Editing a minibinder against Methanohalophilus thioredoxin

The target was thioredoxin from Methanohalophilus: MSTSEPVTEAINTNLYKVNSLAFEQEVVKAETPVVVDCFAKWCAPCKKMAPMFEEVAAEYENQVKFVIIDLDKSKDIAKQYHVVGIPTLLLFDRGEVKEKLVGNTTKDKLKASIEEVFKIKSE

The starting binder was: QYVIFKLKDKSKAKEFVKLFKIAFGAPINGEEPTADSDGIIYIPESYYESDELSDEEAKESFVEFIIDWGEFKDIFDLEYLQ

This is the structural model for those sequences.
């Protein structure tokens, strides 16, 4: 979508795709913790991680919001948060990045990071 | 089969490969990136593929990420060769 307006698209349970303009409202000003998956369409490791990210998103519905953003279309976000590789997961709480996970990861490692960083437990 | 870069500082070749694998992960069932003694970096095409982009578009976007966008350019002073 063009850079002239915020765009938020529901992709799956508790999983939303945003453009740069929607990032402030959907991530920085969110009332829950947010996990952001930074990807690009050409990124093979990003594609291999995506099914796991969707599974985890559903497991934390109502506790943690999950967002994906295409960094080829949002280079300003990549520069602002110093994203140097993809996939990269940014764990936000109250507008601040609390943890950055660089490179692909496993479901168990991601869930452990979420619970430690946000001080919560999955159901 | 490869995206090829040259490092201006040959002494950073092993560091480049190490940081690249951290940033993009080791490929599943694929070839790992390598560097030779002349500072030439070989990145396998398995790191970039797309159902939506042609092979050429995916390669070009990946190269732009490394050269123009990512901090790899700022750290390693790369030249894209092919």
């Amino acid at each position: 979508m063009s850079t002239s307006e915020p765009v938020t698209e529901a992709i799956n349970t508790n999983l939303y795709k945003v453009n740069s303009l929607a990032f402030e409202q959907e991530v920085v000003k969110a009332e829950t913790p947010v996990v952001v998956d930074c990807f690009a369409k050409w990124c093979a490791p990003c594609k291999k991680m995506a099914p796991m990210f969707e599974e985890v998103a559903a497991e934390y519905e109502n506790q943690v919001k999950f967002v994906i953003i295409d960094l080829d279309k949002s280079k300003d976000i990549a520069k602002q948060y110093h994203v140097v590789g993809i996939p990269t997961l940014l764990l936000f709480d109250r507008g601040e990045v609390k943890e950055k996970l660089v490179g692909n990861t496993t479901k168990d490692k991601l869930k452990a990071s979420i619970e430690e960083v946000f001080k919560i437990k999955s159901e | 089969q490869y995206v090829i870069f040259k490092l201006k500082d040959k002494s950073k070749a092993k560091e480049f490969v190490k940081l690249f694998k951290i940033a993009f992960g080791a490929p599943i069932n694929g070839e790992e990136p390598t560097a030779d003694s002349d500072g030439i970096i070989y990145i396998p095409e398995s790191y970039y593929e797309s159902d939506e982009l042609s092979d050429e578009e995916a390669k070009e976007s990946f190269v732009e990420f490394i050269i123009d966008w990512g901090e790899f350019k700022d750290i390693f002073d790369l030249e894209y060769l092919q």

All structures and binding changes described here were predicted by a computational model, and none was observed experimentally.

Design 1. The edit S61A replaced a serine in the binder's second helix that rested against target W42. It was predicted to strengthen binding, and the design became the baseline. A61 still touched W42, while binder F72 gained target V84 and binder W69 lost target V83. A nonpolar, helix-favoring alanine probably suited the neighboring tryptophan better than serine did.

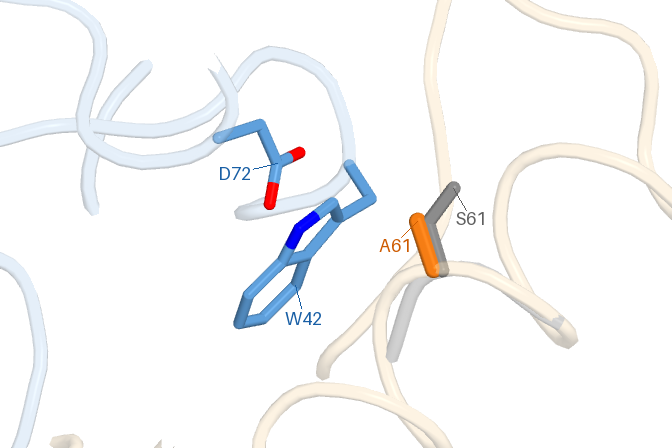
S61A beside target W42 and D72, with the old side chain gray, the new one orange and target residues blue. In every panel, a dashed line is a polar contact in that particular model; the discussion ignores those that don't recur across predictions.

Design 2. F65Y changed a second-helix residue touching target W42, and E71K a third-helix residue touching target H82 and V84. The pair was expected to reduce affinity and was dropped. Y65 reached target W42 and I86, but K71 had no stable partner. Either the added hydroxyl or the reversed charge could have been responsible.

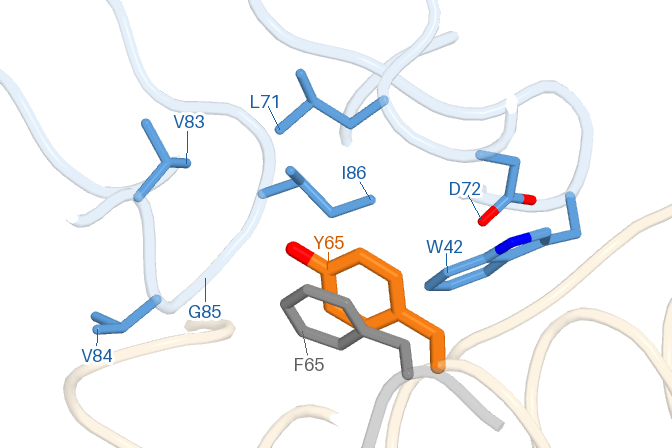
F65Y among target residues including W42, L71 and I86.

Design 3. A23L enlarged a first-helix residue whose backbone hydrogen-bonded to that of target I86, and G25S replaced a loop glycine grazing target N104. Together they were expected to enhance affinity, and both entered the baseline. L23 kept the bond and added packing against target V84, while S25 met target P45 and bonded to the N104 backbone. These gains apparently outweighed contacts lost by binder Y47 and E71, though neither edit was tested alone.

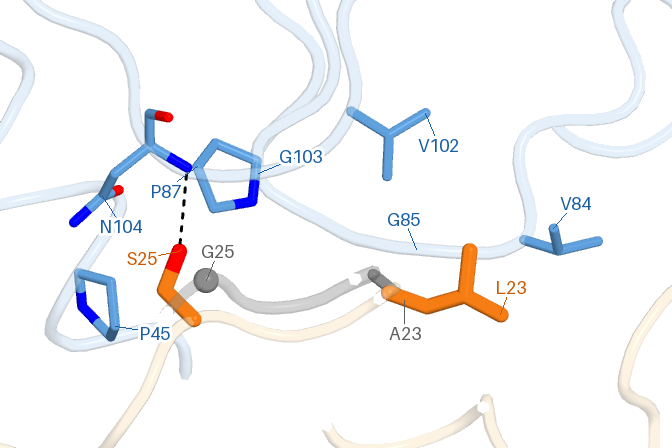
A23L and G25S near target P45, V84 and N104.

Design 4. S50D replaced a loop serine that hydrogen-bonded to the backbone of target K41. Predicted to be harmful, it was not kept. D50 touched K41 and formed a salt bridge with target K47, but the serine's bond and binder D51's bridge to K47 disappeared. New contacts from binder E49 and E52 seemingly did not compensate.

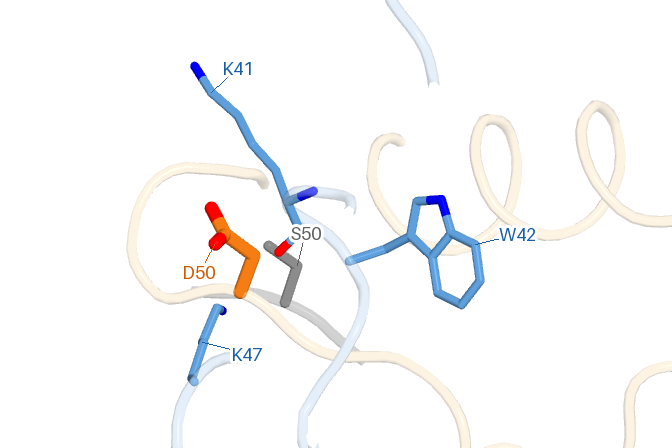
S50D with target K41, W42 and K47.

Design 5. S50V put valine in place of the same serine, the partner of target K41. This was expected to hurt, so the baseline stood. V50 lay against target W42, A44 and K47, yet the backbone bond and binder D51's salt bridge were again missing. Both substitutions suggested that the small hydroxyl helped position this loop.

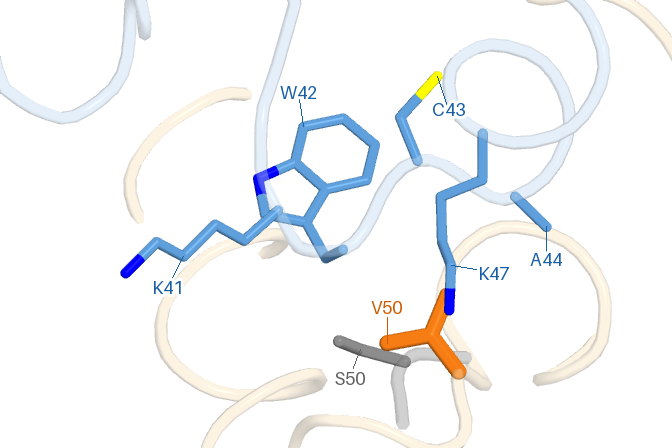
S50V near target K41, W42, A44 and K47.

Design 6. L23F altered the leucine contacting target V84 and I86, and E64D shortened a second-helix glutamate that skimmed target K75. The combination was predicted to be harmless but offered no clear gain, and was not adopted. F23 kept its predecessor's contacts and added target G85 and V102, while D64 had no lasting contact. Either the extra packing mattered little or the edits offset each other.

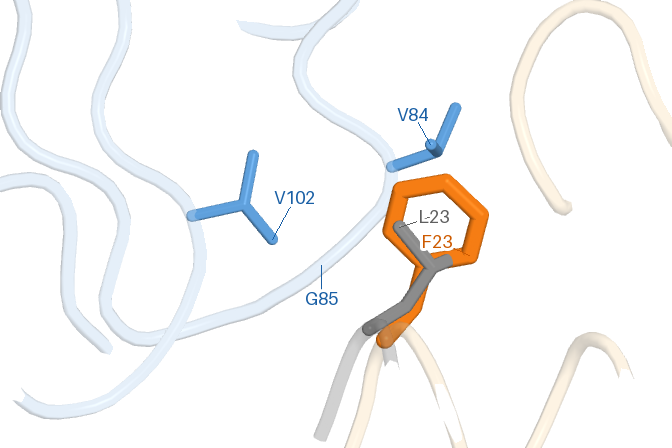
L23F with target V84, G85 and V102.

Design 7. F65L exchanged the ring lying against target W42 and V84 for leucine. It was predicted to destabilize the complex severely and was rejected. The binder could not be placed reliably, leaving no new contacts to interpret. Leucine presumably lacked the reach and flat surface needed beside W42.

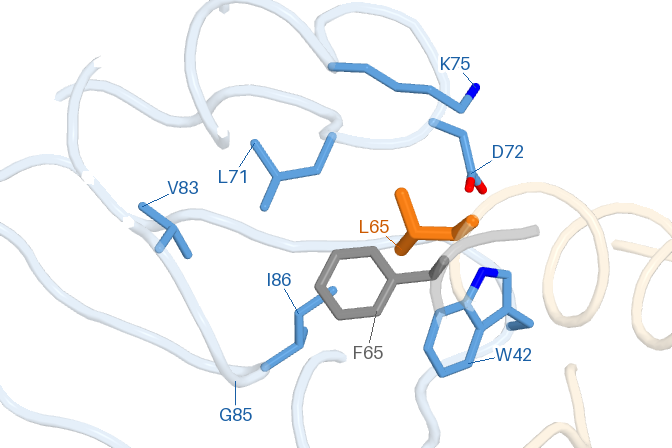
F65L amid target residues including W42, L71 and I86.

Design 8. W69V in the second helix and F72L in the third shrank two aromatics touching target V84; W69 also bonded to its backbone. The pair was expected to enhance affinity greatly and joined the baseline. V69 now met target K75 and A78, and L72 stayed on V84. Binder D68 gained packing on K75 and a backbone hydrogen bond with target K79, and binder E52 formed a salt bridge with target K47. The smaller side chains may jointly have let the binder settle against the target's helix.

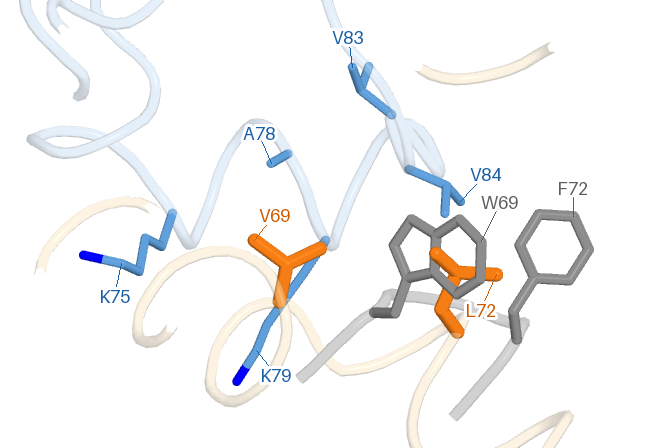
W69V and F72L near target K75, A78 and V84, with the old binder superimposed on the new pose.

Design 9. A58E changed a second-helix alanine that brushed target W42, and F65I replaced the ring contacting target W42, L71 and V84. The edits were predicted to weaken binding sharply and were discarded. No dependable bound arrangement emerged. Given design 7, losing the ring was a likely cause, although the new charge may have contributed.

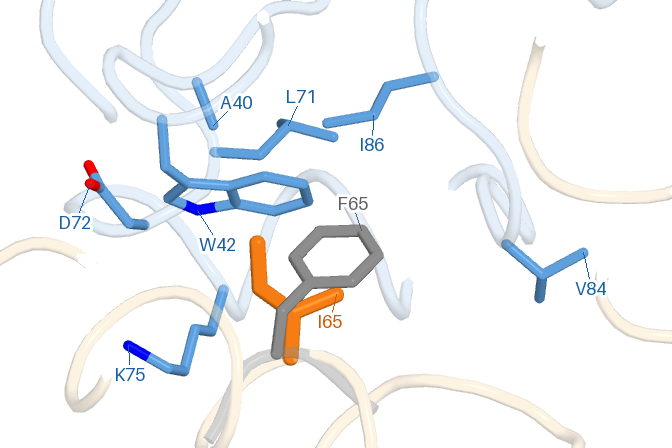
F65I near target W42, L71 and V84.

Design 10. Y47M replaced a loop tyrosine at the fringe of target W42, and E71V a glutamate that hydrogen-bonded to target H82 and touched V84. The pair was expected to hurt and was left out. M47 remained peripheral, while V71 kept V84 but lost H82, and binder D68 lost its bond with target K79. Removing the carboxylate was a plausible cause, though not isolated here.

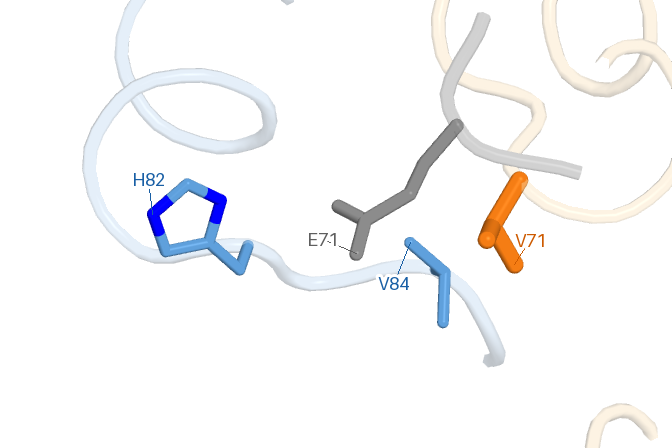
E71V with target H82 and V84.

Design 11. F24W enlarged a loop residue nestled against target W42, G85 and I86. It was predicted to be very harmful, and phenylalanine stayed. W24 retained those neighbors and bonded to the backbone of target V84, but binder L23 lost G85 and its backbone bond with I86. The bulkier ring probably pushed the paired backbones out of alignment.

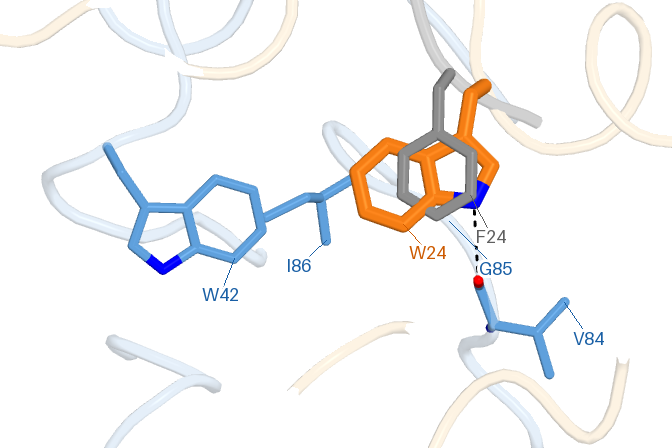
F24W with target W42, V84, G85 and I86.

Design 12. I22A trimmed a first-helix residue with only marginal contact to target V102. The edit was expected to reduce affinity and was set aside. A22 was similarly marginal, so the contacts did not explain the result. Isoleucine may have supported the binder's own fold.

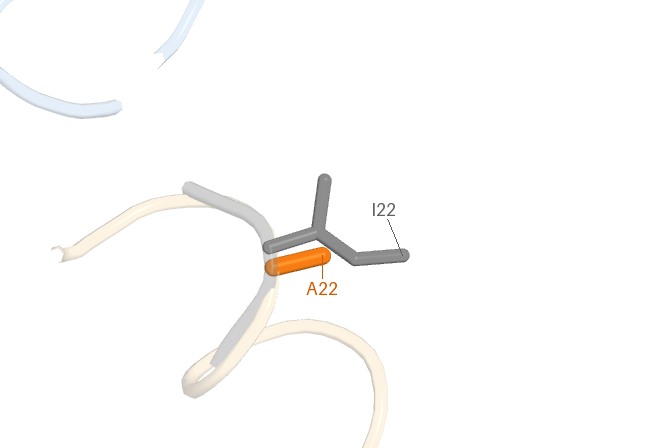
I22A, with no target residue near enough to be drawn.

Design 13. E71K, this time alone, reversed the charge of the residue contacting target H82 and V84. It was predicted to weaken binding, leaving the baseline unchanged. K71 again found no steady partner, and binder D68 lost target K75 and K79. Alongside designs 2 and 10, this suggested that glutamate helped secure this edge of the interface.

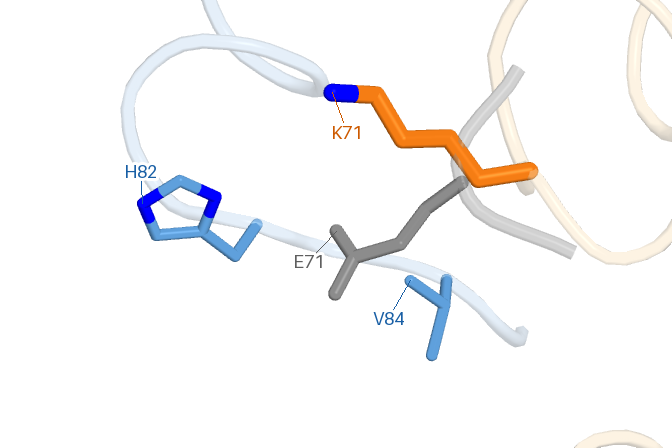
E71K with target H82 and V84.

Design 14. S25T added a methyl group to the loop serine resting on target P45. Predicted affinity was essentially unchanged, and serine was retained. T25 kept P45, touched target N104 and bonded to its backbone. The site seemed to accept either small hydroxyl side chain.

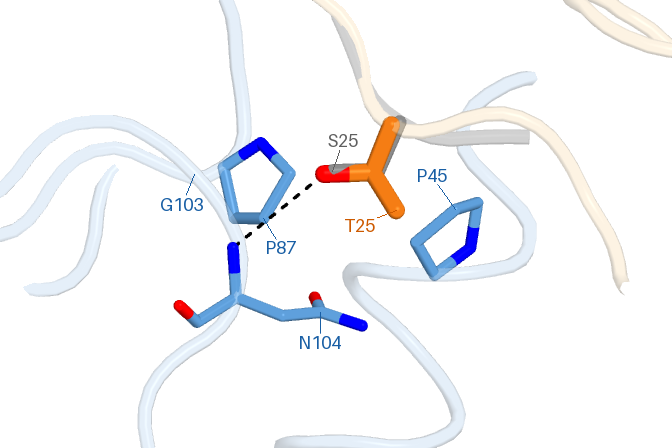
S25T near target P45 and N104.

Design 15. L72R put arginine where leucine had leaned on target V84. The edit was predicted to destabilize the complex greatly and was rejected. R72 left V84, touching target K79 and bonding to the backbones of target A78 and V83, while binder D68 and E71 lost their hydrogen bonds. The new polar contacts probably could not repay those losses and the cost of partly burying a charge.

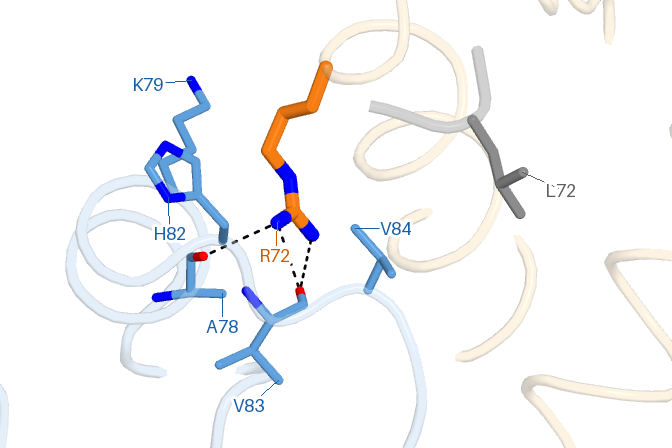
L72R near target A78, K79, V83 and V84, with the old binder overlaid on the new pose.

Design 16. Y48W changed a loop residue packed against target W42, and E64T one that scarcely reached target K75. The pair was predicted to be harmless, without clear benefit, and was not carried forward. Both new residues made only glancing contact. Binder E49 gained a backbone bond with W42 and binder D51 packed against target K47, perhaps balancing the looser fit of W48.

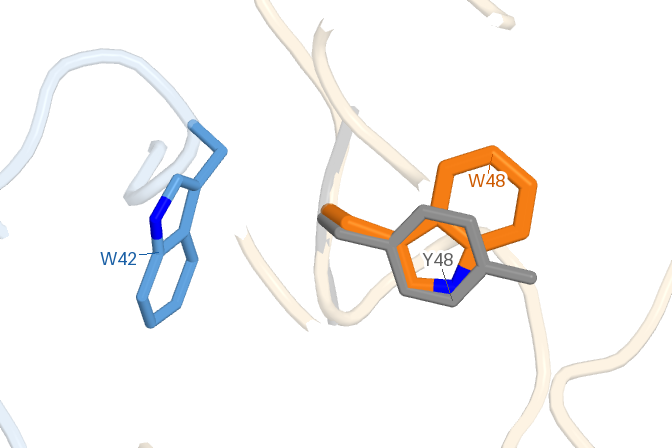
Y48W beside target W42.

Design 17. Y47I replaced the tyrosine grazing target W42, and F65V the ring against target W42, L71 and V84. Expected to reduce affinity substantially, the edits were dropped. I47 stayed peripheral, V65 retained only W42, and binder A61 lost its W42 contact. As in designs 7 and 9, an aliphatic residue seemed unable to stand in for the ring, though Y47I may have shared the blame.

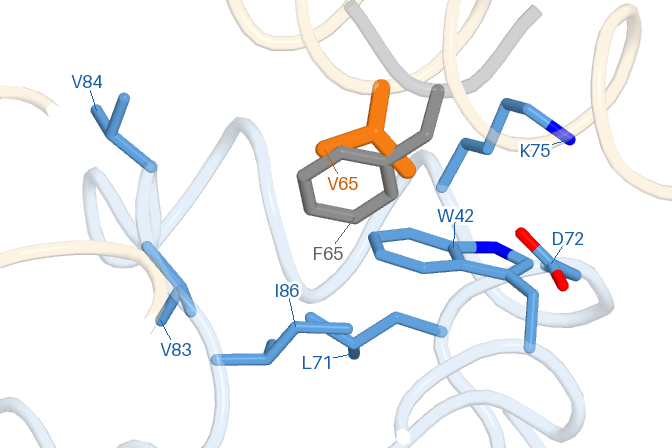
F65V near target W42, L71 and V84.

The best overall was design 8, carrying S61A, A23L, G25S, W69V and F72L. It had a confidently modelled interface and was predicted to bind far more strongly than the starting binder.

Its sequence was: QYVIFKLKDKSKAKEFVKLFKILFSAPINGEEPTADSDGIIYIPESYYESDELSDEEAKEAFVEFIIDVGELKDIFDLEYLQ

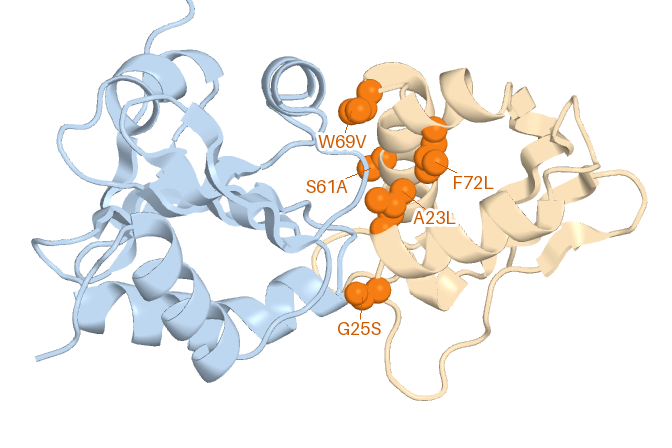
The final complex, with the target pale blue, the binder pale orange and side chains differing from the start as orange spheres.

The predictions favored a closely fitted nonpolar surface over target W42 and V84 to I86. This called for phenylalanine at binder positions 24 and 65, supported by F62 and a small A61, and for leucine or phenylalanine at 23 with its backbone bonded to target I86. Near target K75, A78 and V84, the aliphatic binder pair V69 and L72 was strongly preferred to large aromatics.

Around this center, the predictions favored specific polar residues on the binder: serine at 50 for the backbone of target K41, acidic D51 and E52 for target K47, D68 beside target K75 and K79, and glutamate at 71 for target H82. Serine or threonine served at binder position 25. They disfavored removing the binder's F65 ring, enlarging F24, placing positive charge at 71 or 72, replacing S50 and trimming I22. Added contacts were no assurance of better predicted binding, especially when existing hydrogen bonds were lost in exchange.